# Substitutions in a minibinder against an Arabidopsis GST C-terminal domain-containing protein

Target sequence: MNVGFVSMARADEKGREVLAEKARELIMYLEKELVGKDYFGGKTVGFLDFVAGSLIPFCLERGWEGIGLEVITEEKFPEFKKWVRNLEKVEIVKDCVPPREKHVEHMNYMTERVRSS

Starting minibinder, 93 residues: MEEEIIDILFEFADSLEDGEYYRIVVDFAFKAVEEYGDEEFHHYFLAFLAEFVEGFNVELALEVVEFALSLDLDDEEREELEELKERLERRRR

Predicted starting complex, target first:
Amino acid sequence: MNVGFVSMARADEKGREVLAEKARELIMYLEKELVGKDYFGGKTVGFLDFVAGSLIPFCLERGWEGIGLEVITEEKFPEFKKWVRNLEKVEIVKDCVPPREKHVEHMNYMTERVRSS
Amino acid sequence: MEEEIIDILFEFADSLEDGEYYRIVVDFAFKAVEEYGDEEFHHYFLAFLAEFVEGFNVELALEVVEFALSLDLDDEEREELEELKERLERRRR
Repeated sequence: MNVGFVSMARADEKGREVLAEKARELIMYLEKELVGKDYFGGKTVGFLDFVAGSLIPFCLERGWEGIGLEVITEEKFPEFKKWVRNLEKVEIVKDCVPPREKHVEHMNYMTERVRSS
Repeated sequence: MEEEIIDILFEFADSLEDGEYYRIVVDFAFKAVEEYGDEEFHHYFLAFLAEFVEGFNVELALEVVEFALSLDLDDEEREELEELKERLERRRR
């Protein structure tokens, strides 16, 4: 399974939807784990939250948004989205993660470049 | 439970294709260990992260292992990380 930016950008519409659904199946496990928790370790942010956060919402998901693909939605993943909002309040996340709008804009620009290569 | 989450993160990590994003993940992890670290997370999750990046950037994986070796480790933890370092150095060739 490859749900990365390049793979998703180059896939046709049907292929992107297949990959998106595979990503959602994995995100659902994370969603269920977060029920009743502020962070994966419970009430305090930990190392696992930073690794997962930097990998999925602050990296892969912004690439998907740049393509115009909505994989993770509040309707299907309310606990995951709540978890992301919790992380965005943590000072180290503010320091390490670029502004969302600017990052998504860059990925949108990169979508056509990747498709032309 | 944590093992299942780690397996899921590996599935997503296999999708990272840009070396810049791997550097961001590593820098984020280092800062988190320094500011929010818990002794039970340090070497275990750094070894996990080194395995994340190894397939894409052996030099970055070595950087992660070297950072882990700078921590306050017991003898067994240090030996495990030294073995990982030696394996990574062989792959660089």

The site on this GST C-terminal domain-containing protein is largely helical and nonpolar. In the starting design, binder helix 1 lies along target L26, L30, L48 and L55 and reaches the N-terminal loop around V3. Helix 2 covers target F47, F50, C59 and I92, and helix 3 meets F47, L48 and L55. All structures here are predicted, and each effect on binding is a computational judgment of the modelled interface, not a measurement.

Each mutant is made from, and compared with, the best design so far. Substitutions always refer to the binder.

## 1. F12→I

Computed binding goes down with F12→I. In helix 1, F12 lies among target V3, A23, L26, I27, I56 and L60. The isoleucine mutant cannot be placed reliably on the target, so its contacts are unknown. A shorter, branched side chain probably fills this nonpolar pocket less well than the ring. F12 stays.

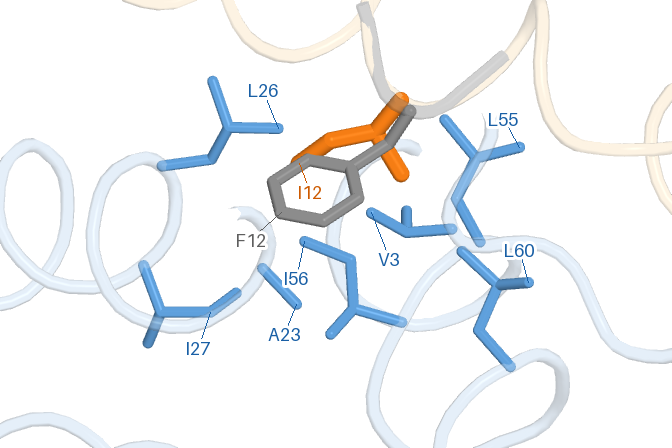
F12→I near target V3, L26, I27, I56 and L60, with the old side chain gray, the new one orange and target residues blue. These views use one predicted model apiece and draw its polar contacts as dashes; the discussion ignores those that don't recur across predictions.

## 2. L46→A

L46→A is predicted to be harmless. This helix 3 leucine only grazes target F47, and alanine makes no lasting contact. Elsewhere, binder E2 and I6 reach target L48, while binder K31 leaves target I92. The leucine appears to add little to the interface, but removing it brings no gain, and the substitution is not kept.

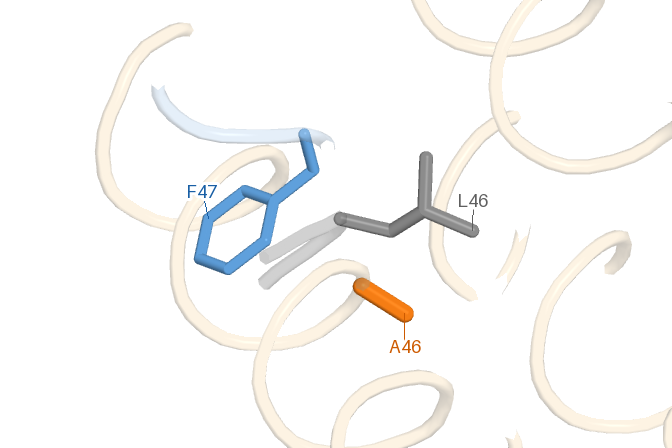
L46→A beside target F47.

## 3. L16→M

With L16→M, computed binding is essentially unchanged. L16, in helix 1, rests against target L55 and L60; methionine keeps both and adds C59. Either nonpolar side chain seems to suit the patch, and the design retains leucine.

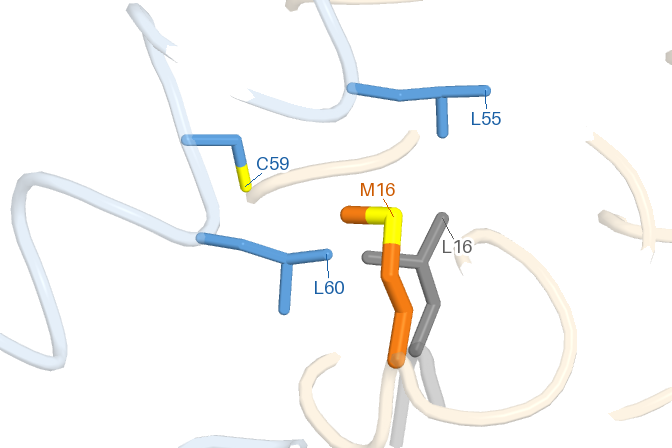
L16→M with target L55, C59 and L60.

## 4. D18→F

D18→F is predicted to be helpful. The aspartate, in the loop after helix 1, has no consistent partner, whereas phenylalanine lies against target F5, M107 and M110. Nearby, binder E20 gains a hydrogen bond to target H106 and binder Y21 reaches target F5, though a few contacts elsewhere lapse. Covering unused nonpolar surface with a ring is the likely benefit. This mutant becomes the best design so far.

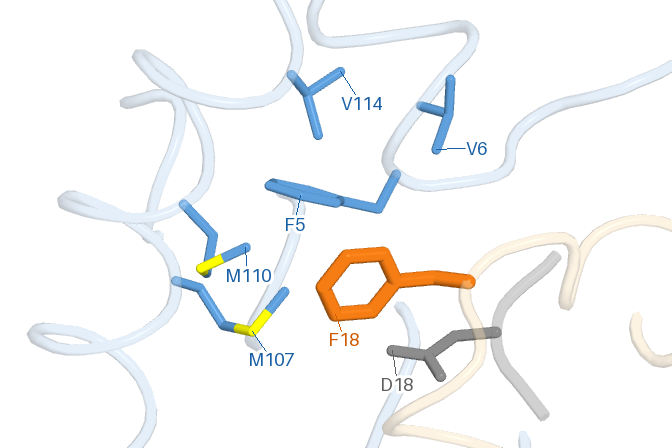
D18→F near target F5, V6, M107 and M110.

## 5. K31→E/A32→E

Computed binding falls sharply for K31→E/A32→E. In helix 2, K31 touches target I92 and C96 and forms a salt bridge with D95, while A32 sits against target F47 and F50. The mutant yields no dependable bound structure. E31 could repel target D95, and E32 could push a charge against aromatic rings, but their effects cannot be separated. Neither is kept.

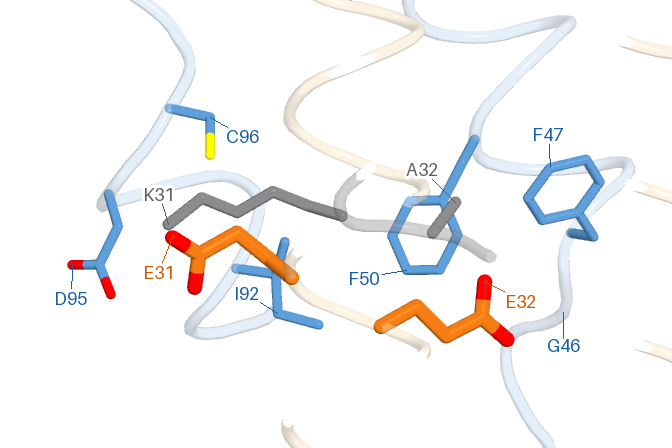
K31→E/A32→E with target F47, F50, I92, D95 and C96.

## 6. E17→F

E17→F is predicted to be very harmful. The loop glutamate hydrogen-bonds to target N2 and S7 and touches V6. Phenylalanine cannot make those bonds and merely brushes V6. Binder E20 also loses target H106, and binder Y21 loses target F5. Unlike its neighbor at 18, this position seems to need a polar group to hold the target's N-terminal segment. E17 remains.

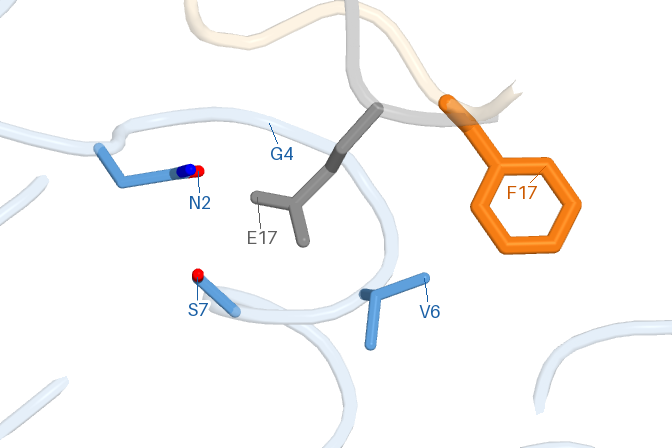
E17→F beside target N2, G4, V6 and S7.

## 7. F28→V

F28→V raises computed binding substantially. The helix 2 phenylalanine contacts target F50, S54, F58, V93, C96 and V97, of which valine keeps only F50, S54 and C96. Meanwhile, binder D27 reaches target C96, binder E35 reaches target I92, and binder F12 regains target A23. The ring may have been too bulky for the helix to settle, so a residue with more contacts is not necessarily a better fit. V28 is carried forward.

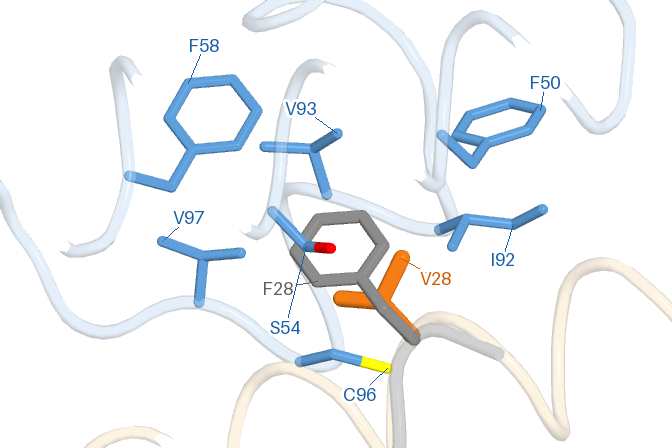
F28→V among target F50, S54, F58, V93, C96 and V97.

## 8. K31→R/H42→T

Computed binding goes up with K31→R/H42→T. In the best design so far, K31 touches target I92 and C96 but no longer pairs with D95. Arginine keeps those contacts and restores the salt bridge. In helix 3, threonine touches target F47 just as histidine does. Binder L9 and F45 also gain target L55. The charge pair is a plausible cause, but neither substitution is tested alone. Both are kept.

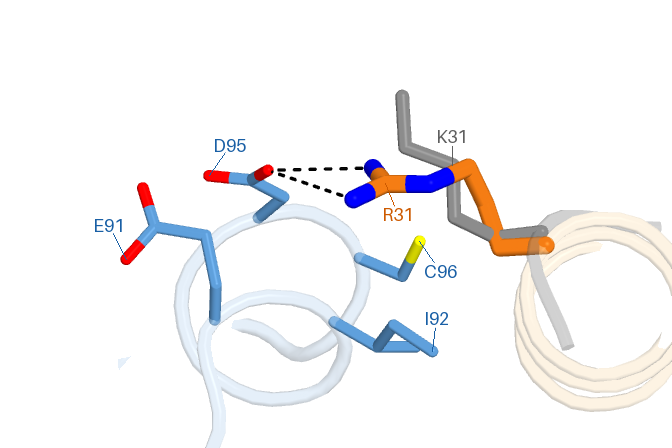
K31→R with target E91, I92, D95 and C96.

## 9. V33→A

V33→A is predicted to be harmful. Both valine and alanine touch target F47 from helix 2, though alanine offers the ring less surface. Contacts also shift farther away, with binder L9 losing target L55 and binder F18 losing target F5 and M107. A looser fit at F47 may alter how the whole binder sits. V33 is retained.

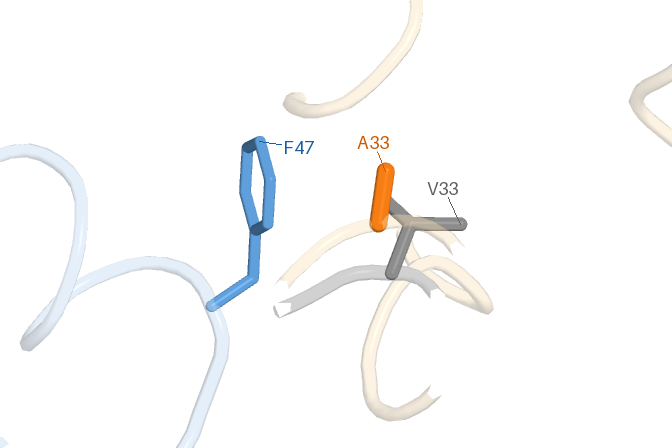
V33→A next to target F47.

## 10. Y21→R/D27→L

A large drop in computed binding follows Y21→R/D27→L, both in helix 2. Y21 lies against target F5, C59, L60 and M107 and hydrogen-bonds to the backbone of C59 and G63. Arginine keeps the packing but not the bonds, and brings a charge into mostly nonpolar surroundings. Leucine, like the aspartate it replaces, touches target C96. The lost bonds suggest position 21 as the cause, although the pair leaves this unproven. Both substitutions are discarded.

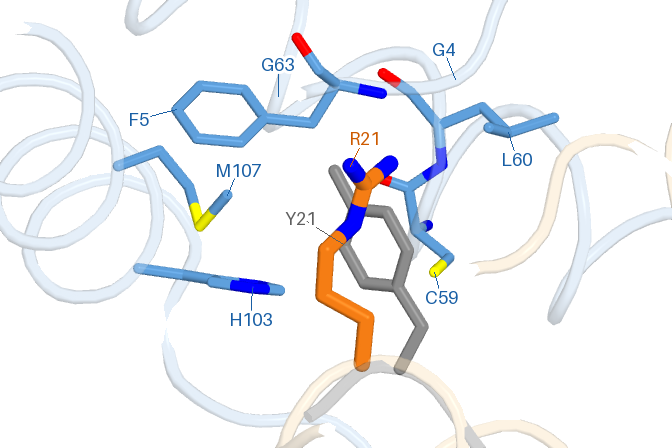
Y21→R near target F5, C59, L60, G63 and M107.

## 11. D27→R

D27→R leaves computed binding about where it was. Aspartate and arginine both touch target C96, and neither forms a salt bridge with the target. Binder L9 loses target L48 and V51 without evident cost. Tolerance of a charge reversal suggests that charge matters little at this helix 2 position. The design keeps D27.

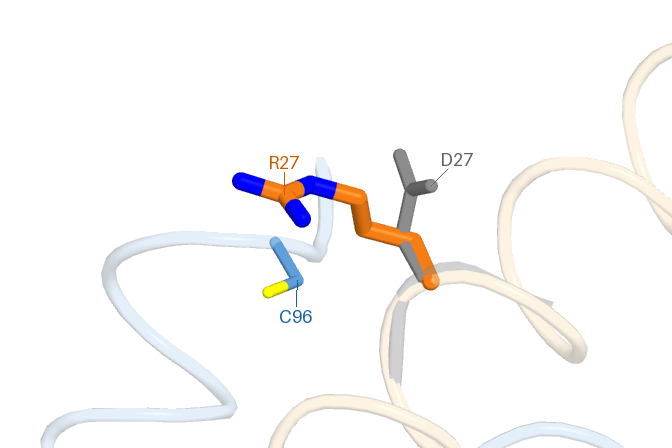
D27→R beside target C96.

## 12. V33→Y

Computed binding declines with V33→Y. Despite its size, tyrosine makes only glancing contact with target F47, where valine sits firmly. Binder E39 also loses its contact with that residue and a hydrogen bond to its backbone. Since alanine is unfavorable too, the space seems to suit a medium-sized nonpolar side chain, and valine stays.

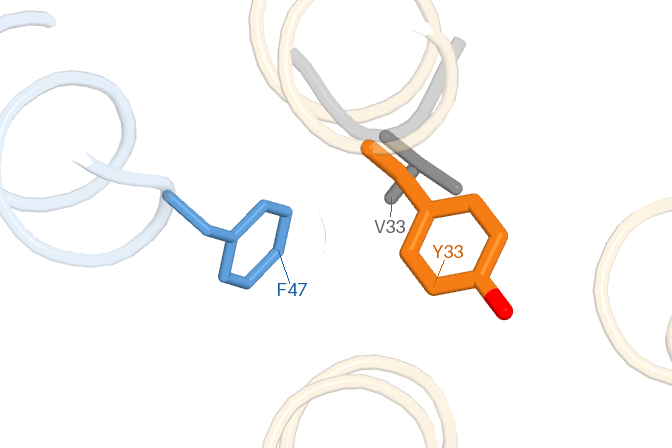
V33→Y next to target F47.

## 13. I5→W/F12→L

The helix 1 pair I5→W/F12→L is predicted to be harmful. I5 contacts target L30, E33, F40 and L48; tryptophan trades L30 for Y29 and adds a hydrogen bond to E33. Leucine at 12 keeps target I56 and L60 but gives up V3, A23, L26 and I27, and binder S15 loses its hold on target V3. An underfilled pocket would agree with the F12→I result, though W5 may contribute. Neither is adopted.

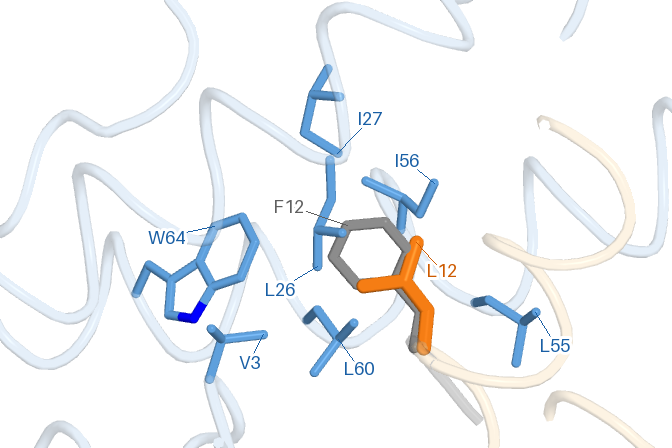
F12→L among target V3, L26, I27, I56 and L60.

## 14. S15→Y

S15→Y makes no clear difference to computed binding. The helix 1 serine touches target V3 and hydrogen-bonds to its backbone. Tyrosine gives up the bond and rests on target N2 and V3, while binder F12 loses target A23. The added surface may offset the missing bond. S15 is left in place.

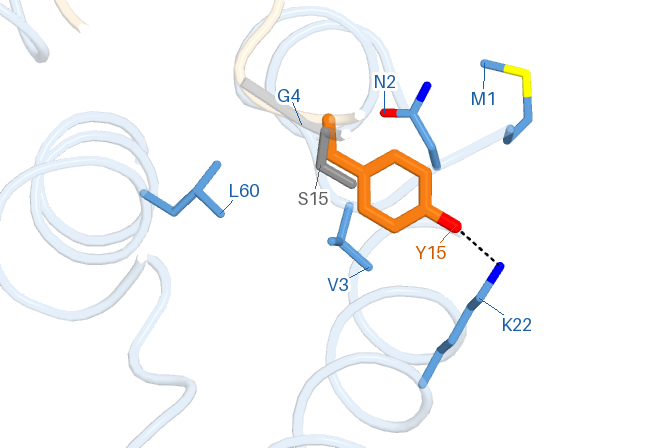
S15→Y near target M1, N2, V3 and G4.

## 15. F30→K

F30→K is predicted to be harmless. Neither side chain at this helix 2 position makes sustained contact with the target, and the other contacts hold. Even a switch from aromatic to charged seems to matter little away from the interface. The substitution is not carried forward.

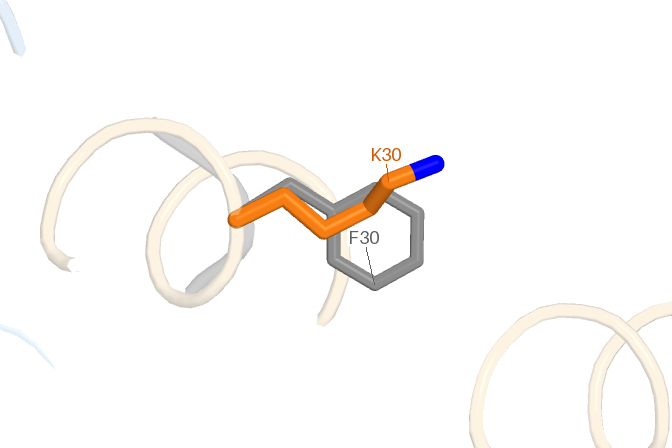
F30→K, with no target residue close enough to be drawn.

## 16. A32→M

Computed binding goes down steeply with A32→M. Alanine sits against target F50; methionine touches both F47 and F50, while binder F45 loses target L55. Helix 2 probably runs too close to these rings to accommodate a long side chain, which would also fit the result for the mutant containing E32. A32 stays.

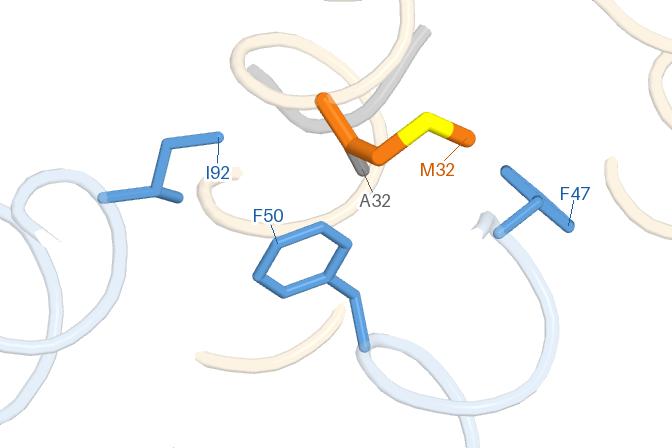
A32→M with target F47, F50 and I92.

## 17. F41→Y

F41→Y increases computed binding. In helix 3, both rings contact target F47 and L48, and the added hydroxyl shows no hydrogen bond to the target. The changes lie elsewhere: binder E17 gains target G4 and a bond to the backbone of F5, binder F18 gains target V6, and binder L9 and A13 lose some packing. The local contacts do not explain the gain. This mutant is now the best design so far.

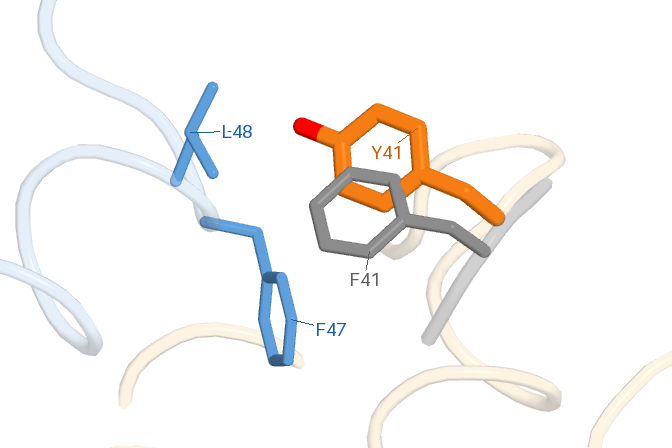
F41→Y beside target F47 and L48.

## 18. L16→M/G37→F

L16→M/G37→F is predicted to be strongly harmful. Methionine keeps target L55 and exchanges L60 for C59. G37, in the loop after helix 2, just skims target F47, and phenylalanine finds no stable partner. Because L16→M alone is harmless in an earlier design, G37→F is the likelier cause, perhaps because the turn needs backbone angles that glycine adopts easily. Both substitutions are dropped.

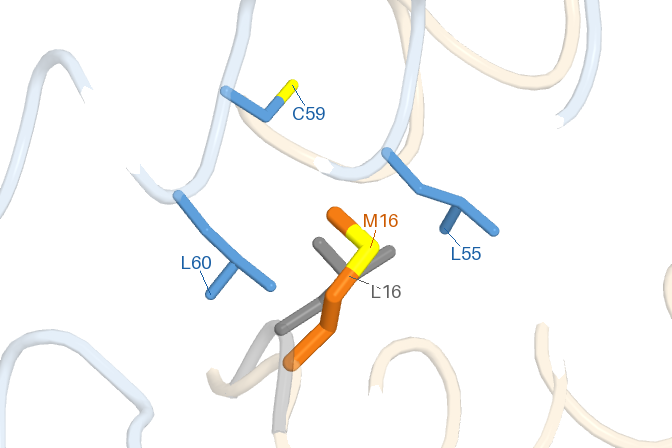
L16→M near target L55, C59 and L60.

## 19. E4→I/F12→Y

E4→I/F12→Y lowers computed binding. In helix 1, isoleucine loses the contact that E4 makes with target Y29. Tyrosine keeps most of the F12 contacts and hydrogen-bonds to the backbone of target A23. The cost could come from the lost Y29 contact or from fitting a hydroxyl into a snug nonpolar pocket; this pair cannot distinguish them. Neither substitution is kept.

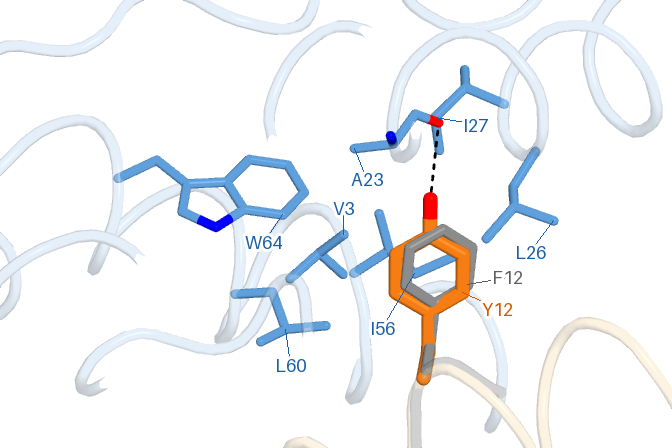
F12→Y among target V3, A23, L26, I27, I56 and L60.

## The final design and what the target favors

The best design overall is mutant 17, which carries D18→F/F28→V/K31→R/F41→Y/H42→T. Its computed binding is far better than that of the starting design, and its interface is predicted with confidence.

Final sequence: MEEEIIDILFEFADSLEFGEYYRIVVDVAFRAVEEYGDEEYTHYFLAFLAEFVEGFNVELALEVVEFALSLDLDDEEREELEELKERLERRRR

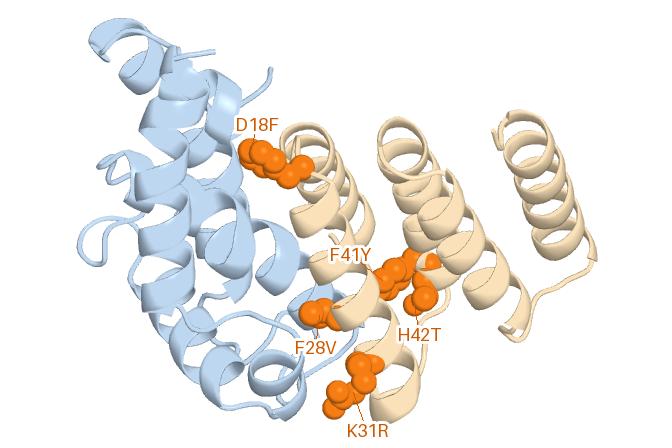
The final complex, with the target pale blue, the binder pale orange and side chains that differ from the start as orange spheres.

The predictions favor a nonpolar face on binder helix 1, built from I5, I8, L9, F12 and L16. Phenylalanine is the preferred occupant of the pocket around target L26, I27, I56 and L60: every mutant replacing it fares worse, although only isoleucine is tested alone. At the target's N-terminal segment, they favor a hydrogen-bonding glutamate at binder position 17 and an aromatic ring at 18. Binder Y21 appears to supply both packing and a backbone hydrogen bond at target C59.

Where helix 2 crosses target F47 and F50, compact side chains are favored: valine at 28, alanine at 32 and valine at 33. Arginine at 31, which pairs with target D95, and threonine at 42 are supported only as a pair. Tyrosine is preferred to phenylalanine at 41, beside target F47 and L48. Binder positions 15, 16, 27, 30 and 46 tolerate the single substitutions tried.

The predictions argue against bulk at binder positions 28 and 32, a much smaller or larger residue at 33, and removal of the polar group at 17. Less certainly, since the evidence comes from paired substitutions, they also discourage acidic residues at 31 and 32 and replacement of Y21 or G37.